# Design review: a nanobody against an Azospirillum HNH protein

The target is an HNH nuclease domain-containing protein from Azospirillum.

Target sequence: MSRSKLARRRQRLAKFQDDCCFLCGKPLGIEDGGADAPSTHHFIPLSKGGPCNALTNQVVAHRHCNQMIGDRMPTRKEWRRYLKIMWARGFVDTESDAV

Starting nanobody, numbered sequentially along the chain: QVQLVESGGGLVQAGGSLRLSCAASGITSSLFVQGWYRQAPGKERELVAGILTIVGSTYYADSVKGRFTISRDNAKNTVYLQMNSLKPEDTAVYYCAAIDRTSSNGQYWGQGTQVTVSS

Structure prediction before any mutation:
């Protein structure tokens, strides 16, 4: 996947987070490089068995926040934030079956 | 592919209790998150409780904390919602939901079960 396609995917995912970093809650920076740039964060770390390619294990964080967290398991606050984000991503389509 | 079936809804008086069940079938080894949403008439669907299948961590909405308990039976792939000290404002259709960990954005819903709490 090209760099621009990856950036657009991250931008789409970030909308379910109000364009804010999953880890610190502050706004994501511009799409280009730098410490505030959006990066993919695995909610369950790969080293702890988190799935690599599942979108449901992917959220968006600042590059620097993602680097600083290492392979720590999610906190209760991150768990809460994650669940709200994932269910917002999914629940929009299930209302369409109502007549 | 996963199918979810809720049961345990019904009519109960305020202060009473109900236990909802959500049985998952199909390729359930891919499930990552399971939980409950509810929707009252004229209101947006709201998250009630969730459980992370890998580590068992739980989450509750503030409106139900201390009254509701989510649990999971891993052997049966069944999630439960024990609802105690029910209030009329808990009246809603309760939906079981699940999120898988595949590369698809697989999210699954049950058809819902009605809970009615009379005063």

Every structure and effect reported here is a computational prediction, not a measurement.

## 1. Q107E

The Q107E mutant is predicted to bind worse than the parent sequence, meaning the best design so far, and is set aside. In the binder's CDR3, Q107 rests against target G90 and hydrogen-bonds to its backbone. Glutamate replaces a neutral amide with a charged group that cannot donate such a bond. That may explain the loss, although the mutant cannot be placed reliably.

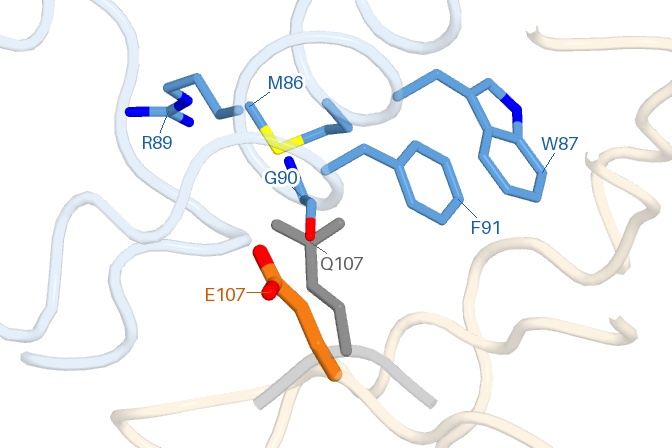
Q107E beside target M86, W87, G90 and F91, with the old side chain gray, the new one orange and target residues blue. Here and below, any dashes link polar atoms that lie close in one sampled model; the text follows the consensus of the predictions, so the two can differ.

## 2. Y59R

With Y59R installed, the nanobody is predicted to be an inferior binder, so tyrosine stays. Y59 in CDR2 lies against target helix residues W79 and R80. The mutant has no dependable pose, but losing an aromatic ring and adding positive charge near target R80 are both plausible costs.

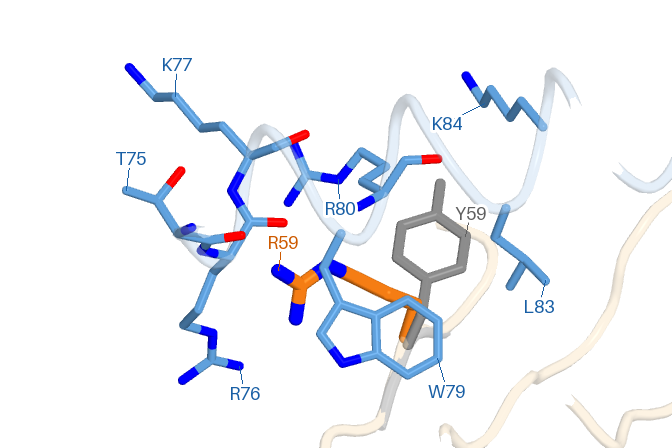
Y59R laid onto the parent's pose, near target W79, R80, L83 and K84.

## 3. G50R

Once G50R is made, the binder is expected to grip more loosely than the parent sequence, which is retained. G50 in CDR2 makes no consistent target contact, and the mutant's placement is uncertain. Contacts therefore do not explain the result, though a long, charged side chain may simply not fit here.

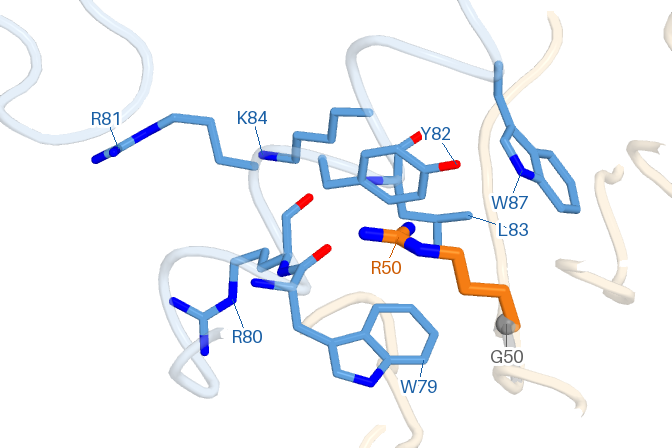
G50R laid onto the parent's pose, near target R80, L83, K84 and W87.

## 4. R101P and S103G

R101P with S103G produces tighter predicted binding than the parent sequence, and both changes carry forward. In CDR3, R101 lies against target P51, whereas P101 nestles among target F43, I44, W79 and Y82. A compact, nonpolar ring plausibly suits this largely aromatic patch. Binder position 103 only grazes the target before and after.

The pose also shifts. Binder L31 gains target W79 and binder V33 gains target L83, while binder F32, L47 and Y59 lose target I44, L83 and W79, respectively. This mutant alone cannot divide the credit between its changes.

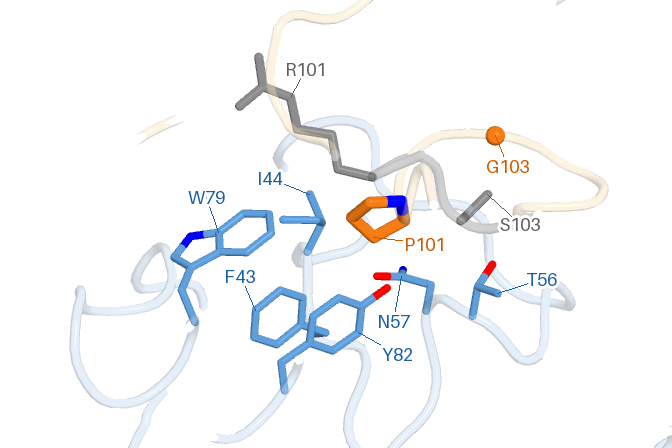
R101P and S103G, with the old binder laid onto the new pose, near target F43, I44, W79 and Y82.

## 5. S104T and Q107D

The mutant carrying S104T and Q107D is predicted to bind far worse than the parent sequence, and neither change is kept. In the parent, binder S104 only brushes target A54, while binder Q107 now rests on target F91. No trustworthy pose emerges for the mutant. Another acid at 107 is a reasonable suspect after Q107E, but S104T may contribute.

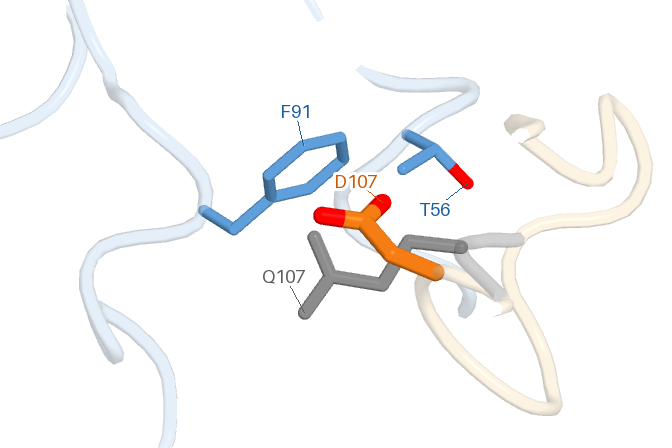
Q107D laid onto the parent's pose, near target T56 and F91.

## 6. G106N

With G106N installed, the nanobody is modelled as an inferior binder, so glycine stays. G106 in CDR3 makes only glancing contact with target T56, and the mutant cannot be positioned with confidence. With so little contact to lose, the cause may lie in a loop shape that glycine adopts more easily.

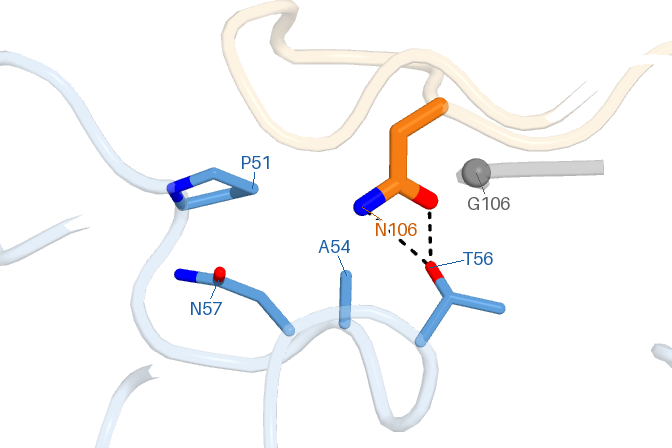
G106N near target P51, A54, T56 and N57.

## 7. G103S

Once G103S is made, the binder is expected to grip more tightly, and it becomes the parent sequence. Serine, like glycine, only skims target P51, A54 and T56, so local contacts do not explain the gain. Elsewhere, binder Y59 picks up target K84 and binder A97 loses target F91.

This reversion leaves R101P as the only difference from the start, so the proline accounts for the improvement so far.

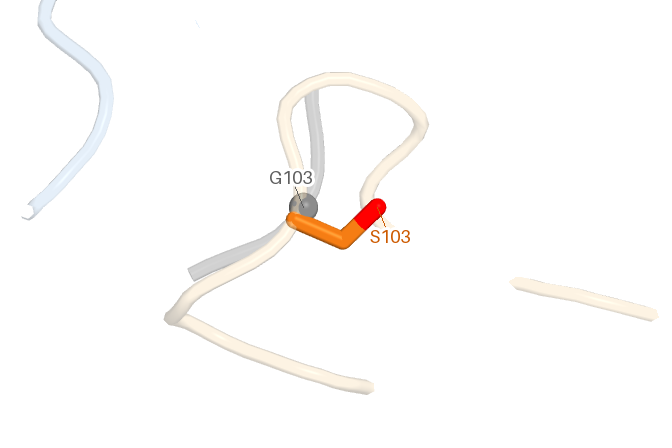
G103S, with no target residue close enough to be drawn.

## 8. G35F

G35F produces tighter predicted binding than the parent sequence and carries forward. G35 in CDR1 scarcely reaches target W87, whereas F35 presses against target L83, M86, W87 and F91. The ring probably fills space that glycine leaves empty over this hydrophobic surface. That appears to outweigh the lost contacts of binder V33 with target W87 and binder Y37 with target G90.

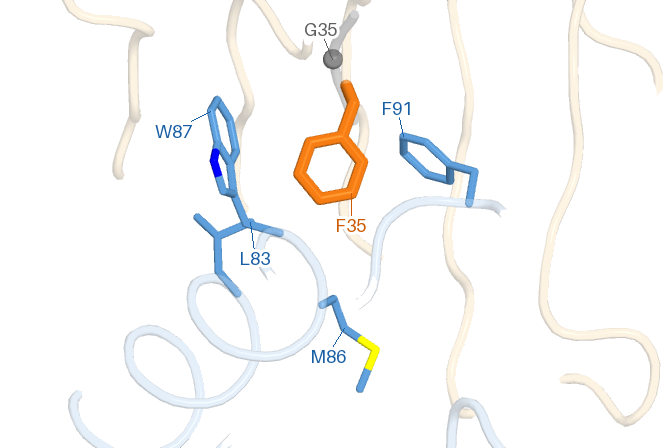
G35F beside target L83, M86, W87 and F91.

## 9. G50V and Y59G

The mutant combining G50V and Y59G is computed to bind far worse than the parent sequence and is discarded. In the parent, binder G50 hardly meets target W87, while binder Y59 lies across target L83 and K84. The mutant has no reliable pose. Removing the tyrosine ring could uncover the target helix, and valine could crowd position 50, but the two effects are not separated.

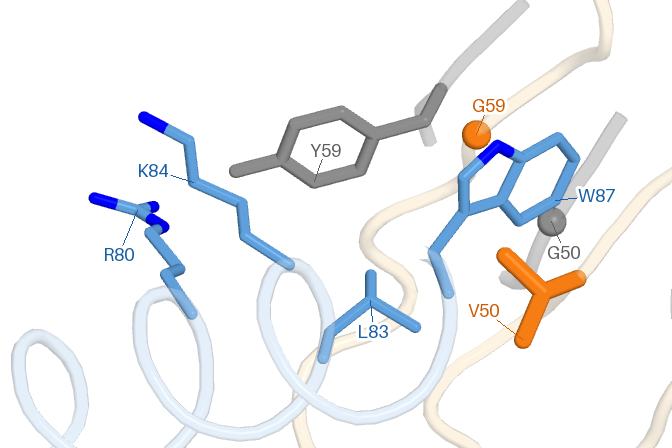
Y59G and G50V near target R80, L83, K84 and W87.

## 10. I54N

With I54N installed, the nanobody is predicted to be a superior binder, and it becomes the parent sequence. I54 in CDR2 leans on target W79, whereas N54 has no lasting target contact. Binder F35 also loses target L83, and binder W109 loses target F91. These losses do not explain the gain, although a polar side chain may be more comfortable if the position faces solvent.

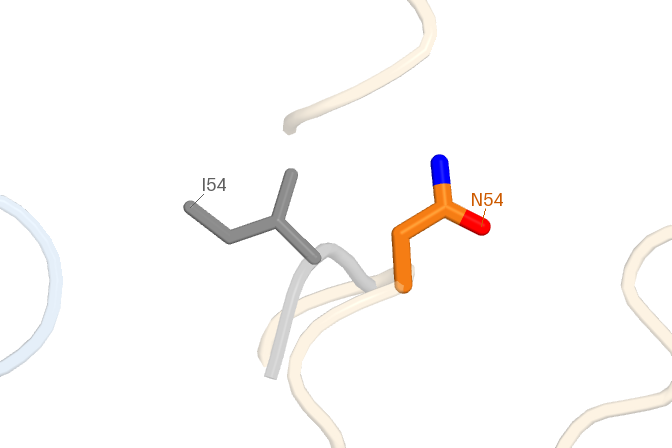
I54N, with the old binder laid onto the new pose and no target residue close enough to be drawn.

## 11. Q107V

Once Q107V is made, the binder is expected to grip far more loosely than the parent sequence, so glutamine stays. Valine still meets target F91, but the pose moves. Binder V33, F35 and Y37 gain target W79, L83 and W87, respectively, while binder F35, L52 and Y59 lose target M86, R80 and W87.

Touching target F91 is evidently not enough. Alongside the acidic mutants, this suggests that the position favors glutamine's combination of length and neutral polarity.

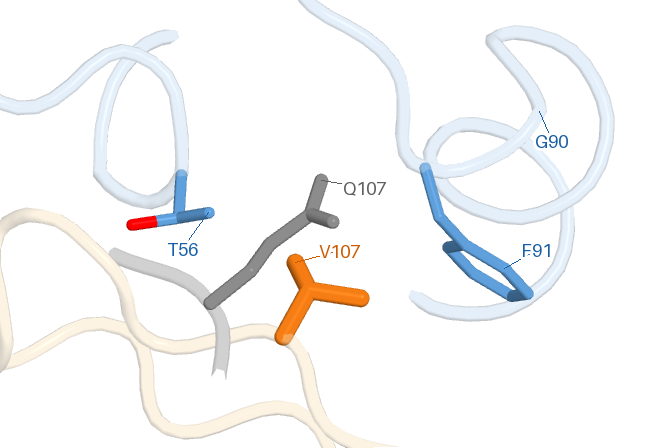
Q107V near target T56, G90 and F91.

## 12. F35Y and S57H

F35Y with S57H produces looser predicted binding than the parent sequence, and neither change is kept. Binder F35 contacts target M86 and W87, whereas Y35 contacts target L83 and W87. In CDR2, S57 hydrogen-bonds to target R80, whereas H57 rests against and hydrogen-bonds to target R76.

In the shifted pose, binder V33 gains target W79, and binder Y37 and R45 gain target W87. Binder L52 loses target R80, and binder Y59 loses target W87. The added hydroxyl may suit the nonpolar patch poorly, or histidine may displace CDR2; neither change is isolated.

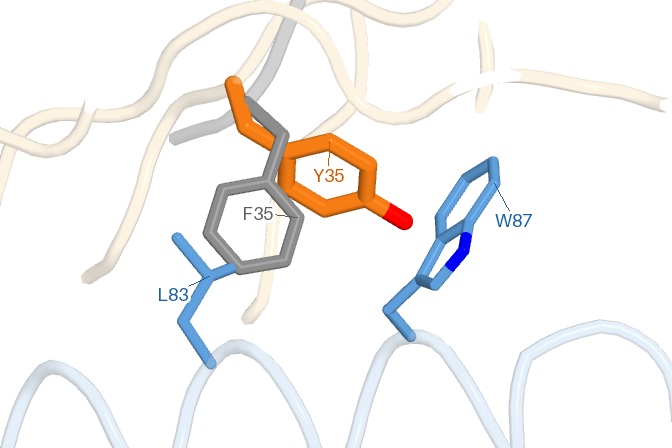
F35Y, with the old binder laid onto the new pose, beside target L83 and W87.

## 13. P101V

The P101V mutant is predicted to bind far worse than the parent sequence, so proline stays. Valine keeps proline's contacts with target F43, I44, W79 and Y82 and adds target N57, yet the binder shifts. Binder L31, V33 and F35 gain target I44, W79 and L83, respectively, while binder F35, L52 and Y59 again lose target M86, R80 and W87.

Both arginine and valine fare worse here, so proline's constrained backbone probably matters beyond its hydrophobicity.

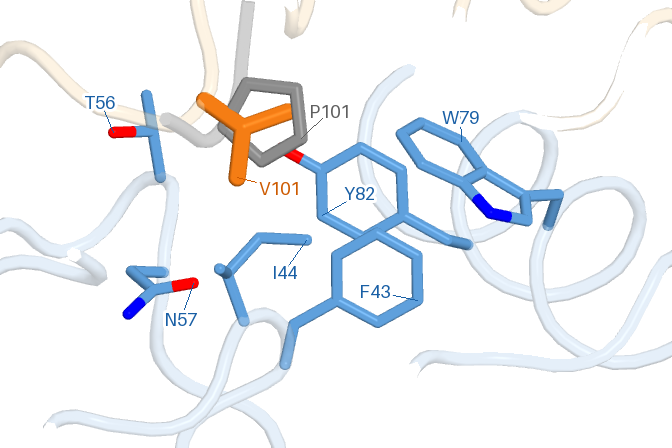
P101V among target F43, I44, N57, W79 and Y82.

## 14. L31F

With L31F installed, the nanobody is modelled as a roughly equivalent binder, and the parent sequence keeps leucine. Either side chain at this CDR1 position lies against target W79, and in the mutant binder W109 regains target F91. Leucine seems to supply all the hydrophobic surface this contact needs.

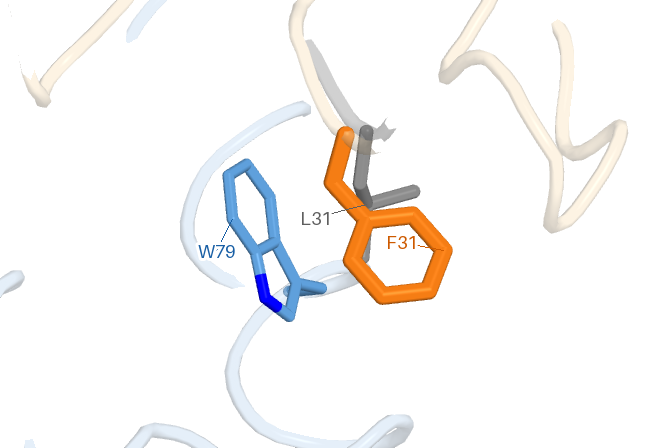
L31F beside target W79.

## 15. F35G

Once F35G is made, the binder is expected to grip more loosely than the parent sequence, so phenylalanine stays. The ring's contacts with target M86 and W87 shrink to a faint touch on W87, and binder L52 loses target R80. This reversion supports the value of filling that space even with I54N present.

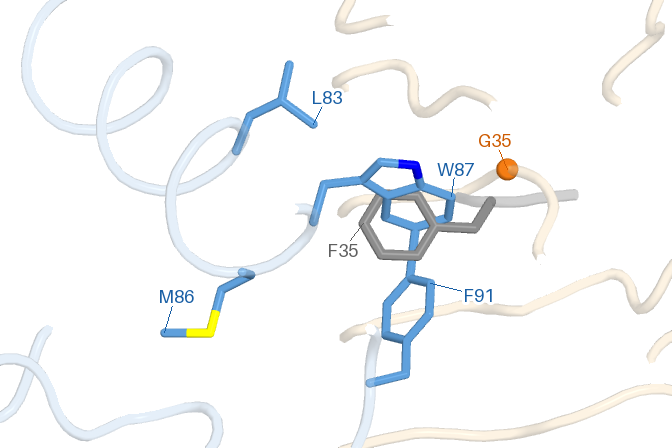
F35G near target L83, M86, W87 and F91.

## 16. S57A

S57A produces about the same predicted binding as the parent sequence, which keeps serine. Binder S57 hydrogen-bonds to target R80, whereas alanine simply rests against it. The bond therefore appears to add little, perhaps because water can satisfy the same groups.

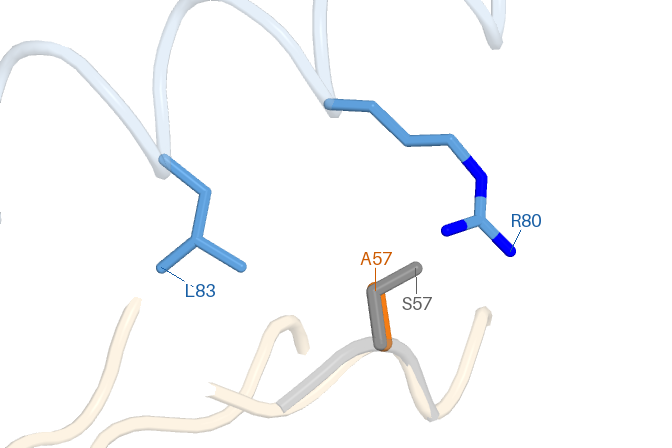
S57A near target R80 and L83.

## The final design and what the target favors

The best design comes from mutant 10 and carries G35F, I54N and R101P. It is predicted to bind far better than the start, with a confidently modelled interface.

Final sequence: QVQLVESGGGLVQAGGSLRLSCAASGITSSLFVQFWYRQAPGKERELVAGILTNVGSTYYADSVKGRFTISRDNAKNTVYLQMNSLKPEDTAVYYCAAIDPTSSNGQYWGQGTQVTVSS

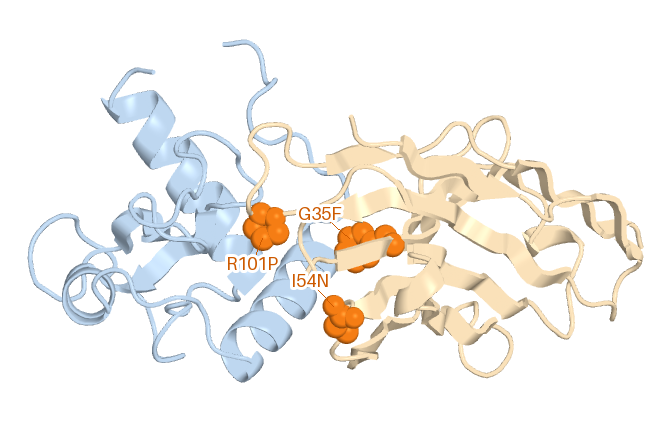
The whole final complex, with the target pale blue, the binder pale orange and side chains that differ from the start as orange spheres.

The predictions favor a binder that covers the hydrophobic face of the target helix from W79 to W87 and the loops beside it. The clearest preferences are proline at binder 101, against target F43, I44, W79 and Y82, and phenylalanine at binder 35, against target M86 and W87. They also favor keeping binder Y59 across target L83, K84 and W87, and the neutral amide of binder Q107 beside target F91.

Binder 31 accepts leucine or phenylalanine, 57 accepts serine or alanine, and 54 does better as asparagine than as isoleucine. Binder V33, Y37, R45, L47, L52, V55, I99 and T102 complete the modelled interface, but their preferences are untested.

The predictions argue against acids or valine at binder 107, arginine at 59, arginine or valine at 101, and glycine at 35. They also disfavor the larger side chains tried in place of binder G50 and G106. New contacts deserve caution when they come with a shift that pulls binder L52 off target R80 and binder Y59 off target W87, since every such mutant is predicted to bind more weakly.